Researcher: This site on a flavin reductase family protein from Hyphomicrobiales mixes arginines with aromatic and aliphatic side chains. A binder has to cover the greasy surfaces while accommodating charges and backbone groups that need polar partners.

The target is: MEMQNRRVVAIDTGQFRKALGRFATGVTVVTAVSPEGTMIGLTVNSFNSVSMDPPLILWSVGRNSRRGQDLMRAKGFAVNVLAGNQLDIANRFSRWLETPFDGVDYRLTANGLPVLDRAVAHFECEHHAQHDGGDHVILIGRVLDYSLGDGSALVYAGGRFTALDVHSRPNVPD

The starting minibinder, of 74 residues, is: MKTPEELVDRLLDQIDHRYYDMPGAYSFGEAIYLSLSFFAEEGYLSIEELKERKEYFKDHEEEFDKSIEKLEKR

Co-folded model of the target and the binder:
Amino acid sequence: MEMQNRRVVAIDTGQFRKALGRFATGVTVVTAVSPEGTMIGLTVNSFNSVSMDPPLILWSVGRNSRRGQDLMRAKGFAVNVLAGNQLDIANRFSRWLETPFDGVDYRLTANGLPVLDRAVAHFECEHHAQHDGGDHVILIGRVLDYSLGDGSALVYAGGRFTALDVHSRPNVPD
Amino acid sequence: MKTPEELVDRLLDQIDHRYYDMPGAYSFGEAIYLSLSFFAEEGYLSIEELKERKEYFKDHEEEFDKSIEKLEKR
């Protein structure tokens, strides 16, 4: 009797999720246009840098995610790093809405990708690679264009949205 | 206009997203309740239509039942 599909390590899901929540991240909305012409947005906190040359970033999405499957079929995607005052945008794209971009301030890139206004940064990407991540797919994007915006980022920590402390000293050594 | 079954598919997708794509935010029961509540408030699915879909919540039937009770009580 073989133990097919056994987990290598037994993980207490509640404690594992709590441990993951201790790592503070920014908050992003990944935007794209499906092959059917539908604009998509999905709030994630899995964004990270990968490479400078070539310029690569990553994020991940649930393998069975409906919007994730549509994003994987899109020609490209943008990653919008949210500002501290964009909690409503973060919440909006964590929900499903019939018309998710109604009332949202965005512009289209030359390649037709929606990019959210007032984000503190965006990365316009083509797909570079996809990797198995267990119950997720890891998506590597090659950055074709990017921007810097004003303001400080929205933060996700301890399972909560927060903002940077305005009294924090710059972390610049002498 | 989406059919009820298309809206159920979107409901399940939202629950999974809240729980799996943003770790640490919600228990699974919280993800269920908030998503059922949102869909009922938007008028996408009635409470009765939601109750008819209990089969989609295998292994989480207690959380589903508690969520429905909470919605019916308001």

Modeller: All structures and outcomes here are computed, and none has experimental support.

Researcher: How should A25I rank against the starting design?

Modeller: Above it in predicted binding, so it becomes the running best. In a binder loop, Ala25 touches target Tyr156 and hydrogen-bonds to it through the backbone. Isoleucine reaches target Phe161 as well, while binder Gly24 takes over the bond and Met22 shifts its contacts. Covering both rings plausibly explains the gain.

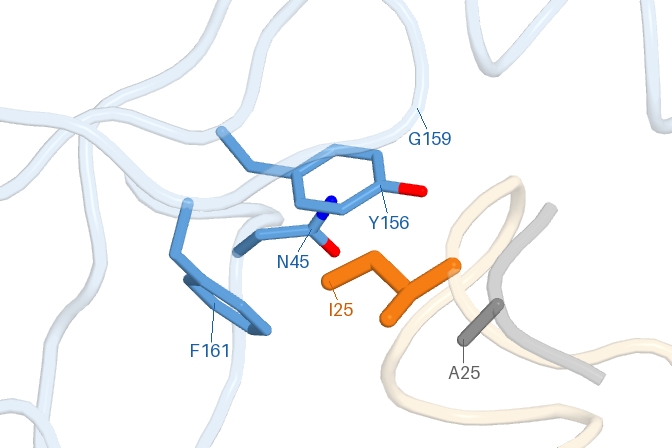
A25I near target Asn45, Tyr156 and Phe161, with the old side chain gray, the new one orange and the target blue. Throughout, dashed lines are the polar contacts of just the one model drawn; the discussion ignores those that don't recur across predictions.

Researcher: Is H17F+M22I tighter, looser or the same?

Modeller: Far looser, as modelled. In the binder's first helix, phenylalanine keeps His17's packing but cannot make its hydrogen bond to the target's Thr43 backbone. Loop residue 22 leaves target Thr43 and Ser94 and only grazes Arg17 and Asn45. Either mutation could be responsible.

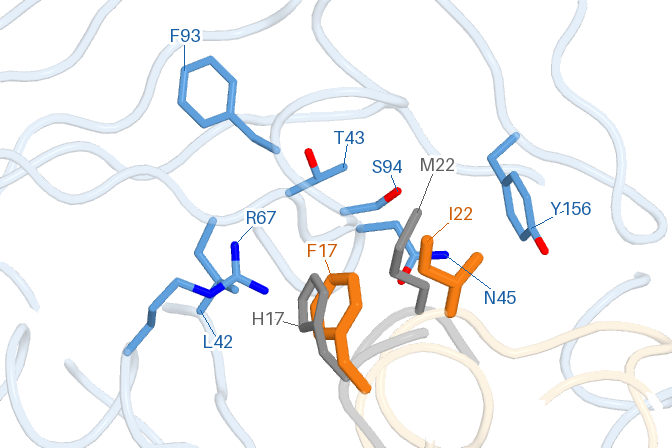
H17F+M22I with target Leu42, Thr43, Asn45 and Ser94.

Researcher: Where does Q14D stand relative to the running best?

Modeller: Behind it in the prediction. Binder Gln14, in the first helix, rests against target Arg95 and bonds to the Trp96 backbone. Aspartate keeps both contacts and adds a salt bridge to target Arg67, so the contacts don't explain the decline.

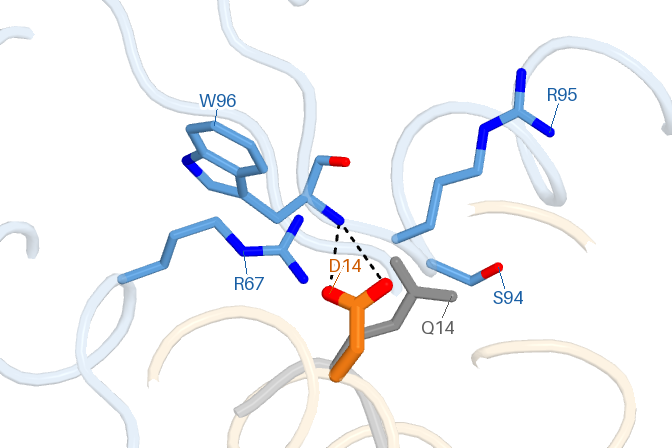
Q14D with target Arg67, Arg95 and Trp96.

Researcher: Is Q14P a help, a hindrance or neither?

Modeller: A large predicted hindrance, and the binder can no longer be placed reliably. Proline cannot supply glutamine's side-chain bond to target Trp96, and it lacks the amide hydrogen a helix needs, so it may distort the first helix.

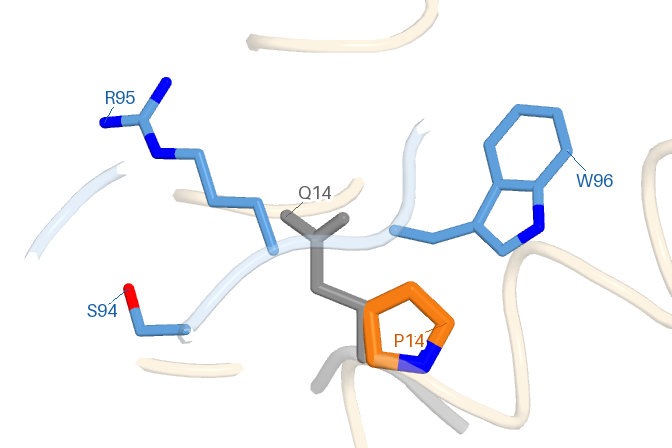
Q14P with target Ser94, Arg95 and Trp96.

Researcher: How does D21P+I25V+F39Y rank?

Modeller: Far below the running best, with no dependable predicted arrangement. Beforehand, binder Asp21 bonds to target His136 and the Gly62 backbone, Ile25 covers target Tyr156 and Phe161, and Phe39 meets target Trp96. Proline would remove those polar bonds, but this round cannot separate the mutations.

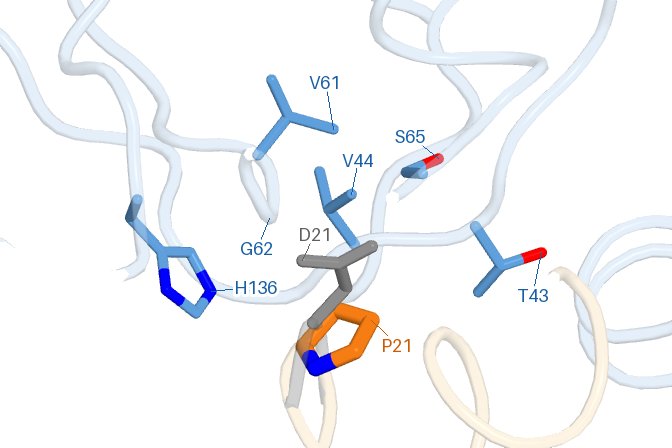
D21P with target Val61, Gly62 and His136.

Researcher: What is the verdict on K2L+M22L?

Modeller: Tighter, by prediction, and both are carried forward. Near the binder's N-terminus, Leu2 lies against target Trp96 as lysine did, without the charge. Leu22 keeps target Thr43 and trades Ser94 for Val44 and Asn45. Better nonpolar packing at either position could account for it.

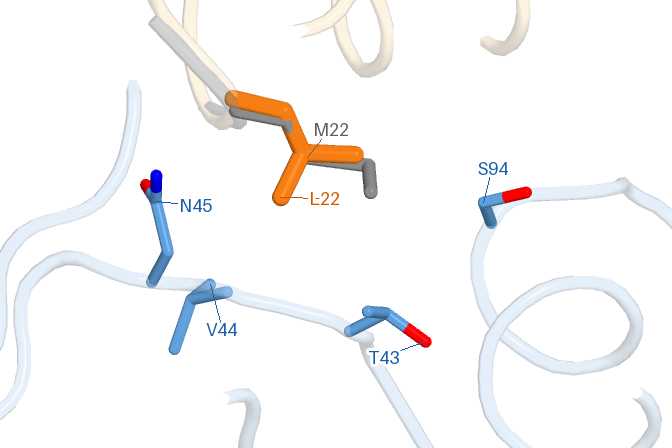
M22L with target Thr43, Val44, Asn45 and Ser94.

Researcher: Where does F39L stand?

Modeller: Far behind, and the computed complex is too uncertain to read. Phe39, in the binder's second helix, sits against target Trp96. Leucine is also hydrophobic, so the ring's size or flat face probably matters, either for that contact or for the binder's fold.

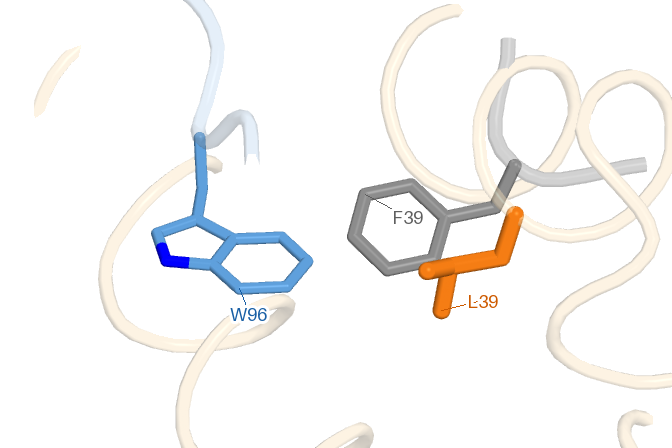
F39L with target Trp96.

Researcher: Does R18K+P23I help or hinder?

Modeller: It is predicted to help, and both join the running best. Binder Lys18, like arginine, bonds to target Ser94 and remains near the like charge of Arg95. In the loop, Ile23 retains proline's contact with target Leu20 and adds a backbone hydrogen bond to target Asn45. Freeing the backbone from proline's ring may allow that, though neither mutation is tested alone.

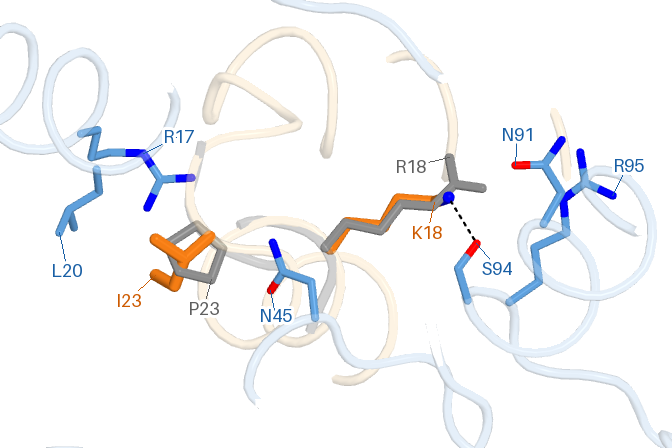
R18K+P23I with target Leu20, Asn45, Ser94 and Arg95.

Researcher: How should R10Y+L22Q+F38Y be ranked?

Modeller: Far below the running best in predicted binding. Binder Tyr10 removes a positive charge beside target Arg66, but Gln22 loses target Val44, and Tyr38 gives up target Leu97 while bonding to the Trp96 backbone. Binder Tyr44 also loses its bond to target Glu98. Lost nonpolar packing may outweigh the gains.

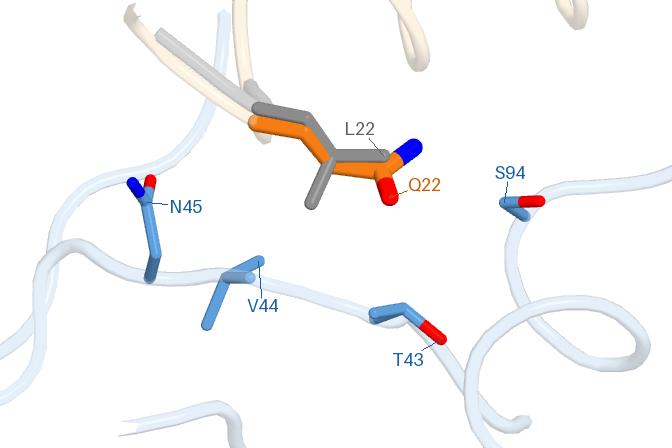
L22Q with target Thr43, Val44 and Asn45.

Researcher: Tighter, looser or the same for L7T+D13Y?

Modeller: Much looser, as computed. Both sit in the binder's first helix. The smaller Thr7 loses leucine's hold on target Trp96, while Tyr13 still touches target Arg66 but lacks aspartate's bond to its backbone. Other contacts shift too, so the cause is unresolved.

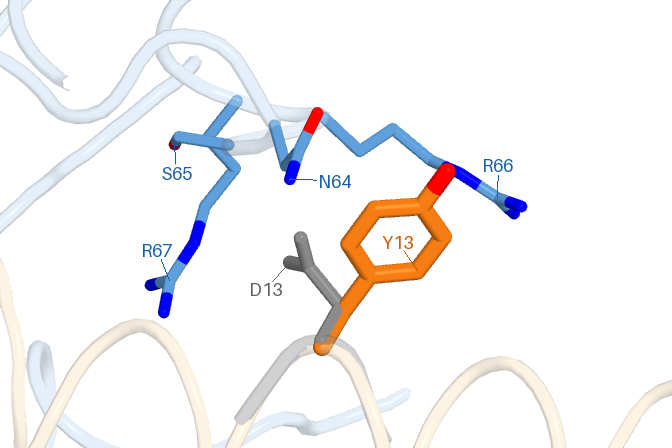
D13Y with target Ser65, Arg66 and Arg67.

Researcher: Where does R53H come out?

Modeller: About level in the prediction, so it isn't kept. Neither side chain at this position in the binder's third helix makes lasting contact with the target, which fits the result.

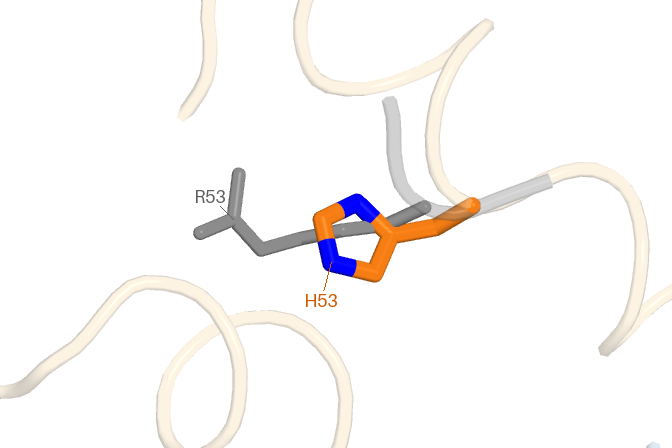
R53H, with no target residue near enough to draw.

Researcher: Is F28Y+I32M+S67A a help, a hindrance or neither?

Modeller: A predicted help, and all three are kept. Binder positions 28 and 32 lie in the second helix and 67 in the fourth, and none steadily touches the target before or after. The contacts offer no explanation, although an effect on the binder's own fold is conceivable.

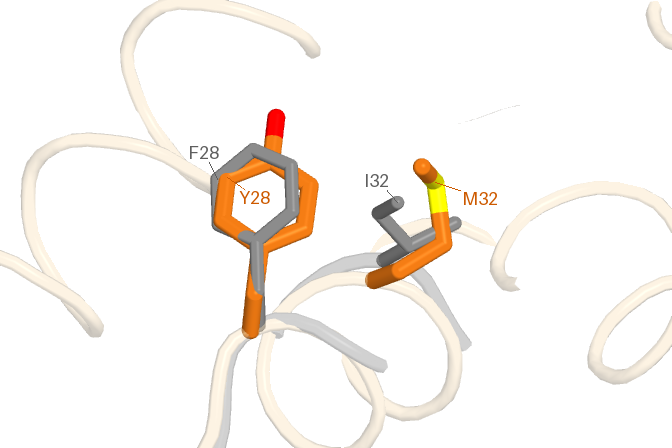
F28Y+I32M, with no target residue within drawing range.

Researcher: How does D13Y+Y19E rank?

Modeller: Far below, with no trustworthy modelled placement. It replaces binder Asp13, which bonds to the target's Arg66 backbone, and Tyr19, which lies against target Arg17. Glutamate might seem to suit an arginine, but it sacrifices the ring. D13Y has now featured in two large losses, though never alone.

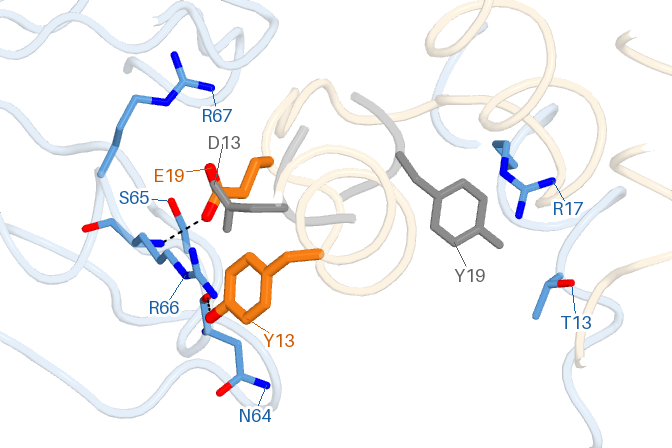
D13Y+Y19E with target Thr13, Arg17 and Arg66.

Researcher: And the verdict on H17R?

Modeller: Looser, according to the prediction. Binder His17 fits against target Leu42, Thr43 and Ser94. Arginine finds backbone bonds to target Gly41, Phe93 and Arg95, but loses the one to Thr43 and brings its charge near target Arg67. Repulsion and the lost fit may cost more than the new bonds return.

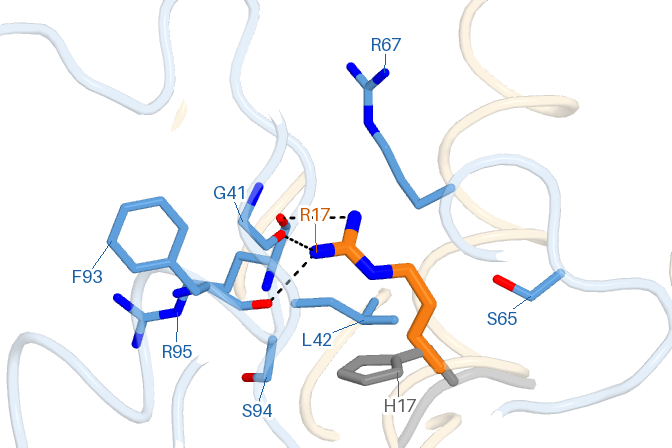
H17R with target Gly41, Leu42, Arg67, Phe93 and Arg95.

Researcher: Where does I23V stand?

Modeller: Roughly level in computed binding, so Ile23 stays. Valine preserves both the packing against target Leu20 and the backbone bond to Asn45, suggesting that isoleucine's extra carbon adds little.

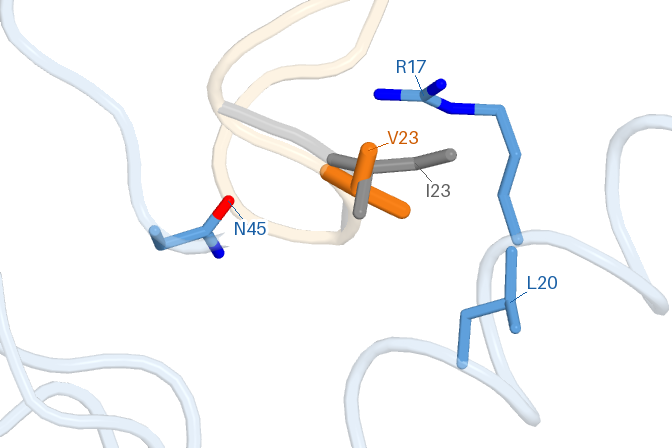
I23V with target Arg17, Leu20 and Asn45.

Researcher: Does Y44I help or hinder?

Modeller: Neither, really, as modelled, and Tyr44 stays. Both side chains at this binder loop position contact target Trp96, so nonpolar bulk seems sufficient here without a ring.

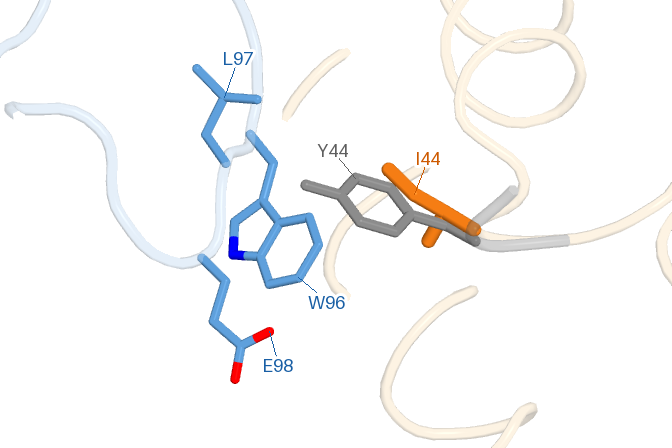
Y44I with target Trp96, Leu97 and Glu98.

Researcher: How should Y20L+I23V rank?

Modeller: About level with the running best in the prediction, and it isn't adopted. Leucine at binder position 20 loses tyrosine's packing against target His136 but keeps the backbone bond to it, while Val23 again preserves its contacts. That tyrosine ring appears dispensable.

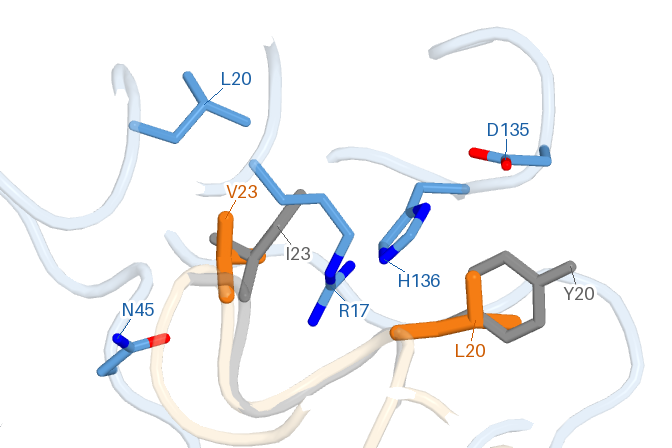
Y20L+I23V with target Leu20, Asn45, Asp135 and His136.

Researcher: Which design is best overall?

Modeller: The one carrying K2L+R18K+M22L+P23I+A25I+F28Y+I32M+S67A. It is predicted to bind far better than the start, with a confidently modelled interface.

Its sequence is: MLTPEELVDRLLDQIDHKYYDLIGIYSYGEAMYLSLSFFAEEGYLSIEELKERKEYFKDHEEEFDKAIEKLEKR

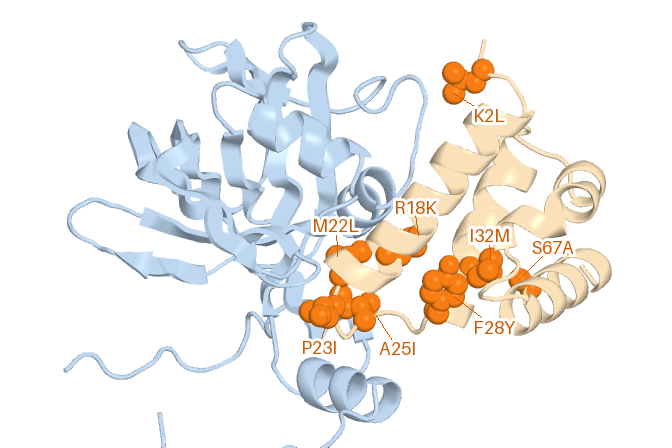
The whole final complex, with the target pale blue, the binder pale orange and side chains that differ from the start as orange spheres.

Researcher: What does this target want from a binder?

Modeller: The predictions favor two nonpolar patches. Binder Leu2, Leu7, Phe39 and Tyr44 gather around target Trp96, with binder Phe38 against target Arg95 and Leu97. Position 39 prefers phenylalanine to leucine, whereas 44 accepts isoleucine. In the other patch, the binder loop does well with aliphatic side chains: Leu22 against target Thr43 and Val44, isoleucine or valine at 23 against target Leu20, and Ile25 across target Tyr156 and Phe161. Of the gains, only A25I is isolated.

Between the patches, they favor keeping binder Asp13, Gln14, His17 and Asp21, polar side chains that bond to the target's backbone. The evidence is direct for 14 and 17, but comes from combined mutations for 13 and 21. They argue against proline in that helix, aspartate at 14 and arginine at 17, and against assuming that an extra salt bridge or hydrogen bond makes a better interface.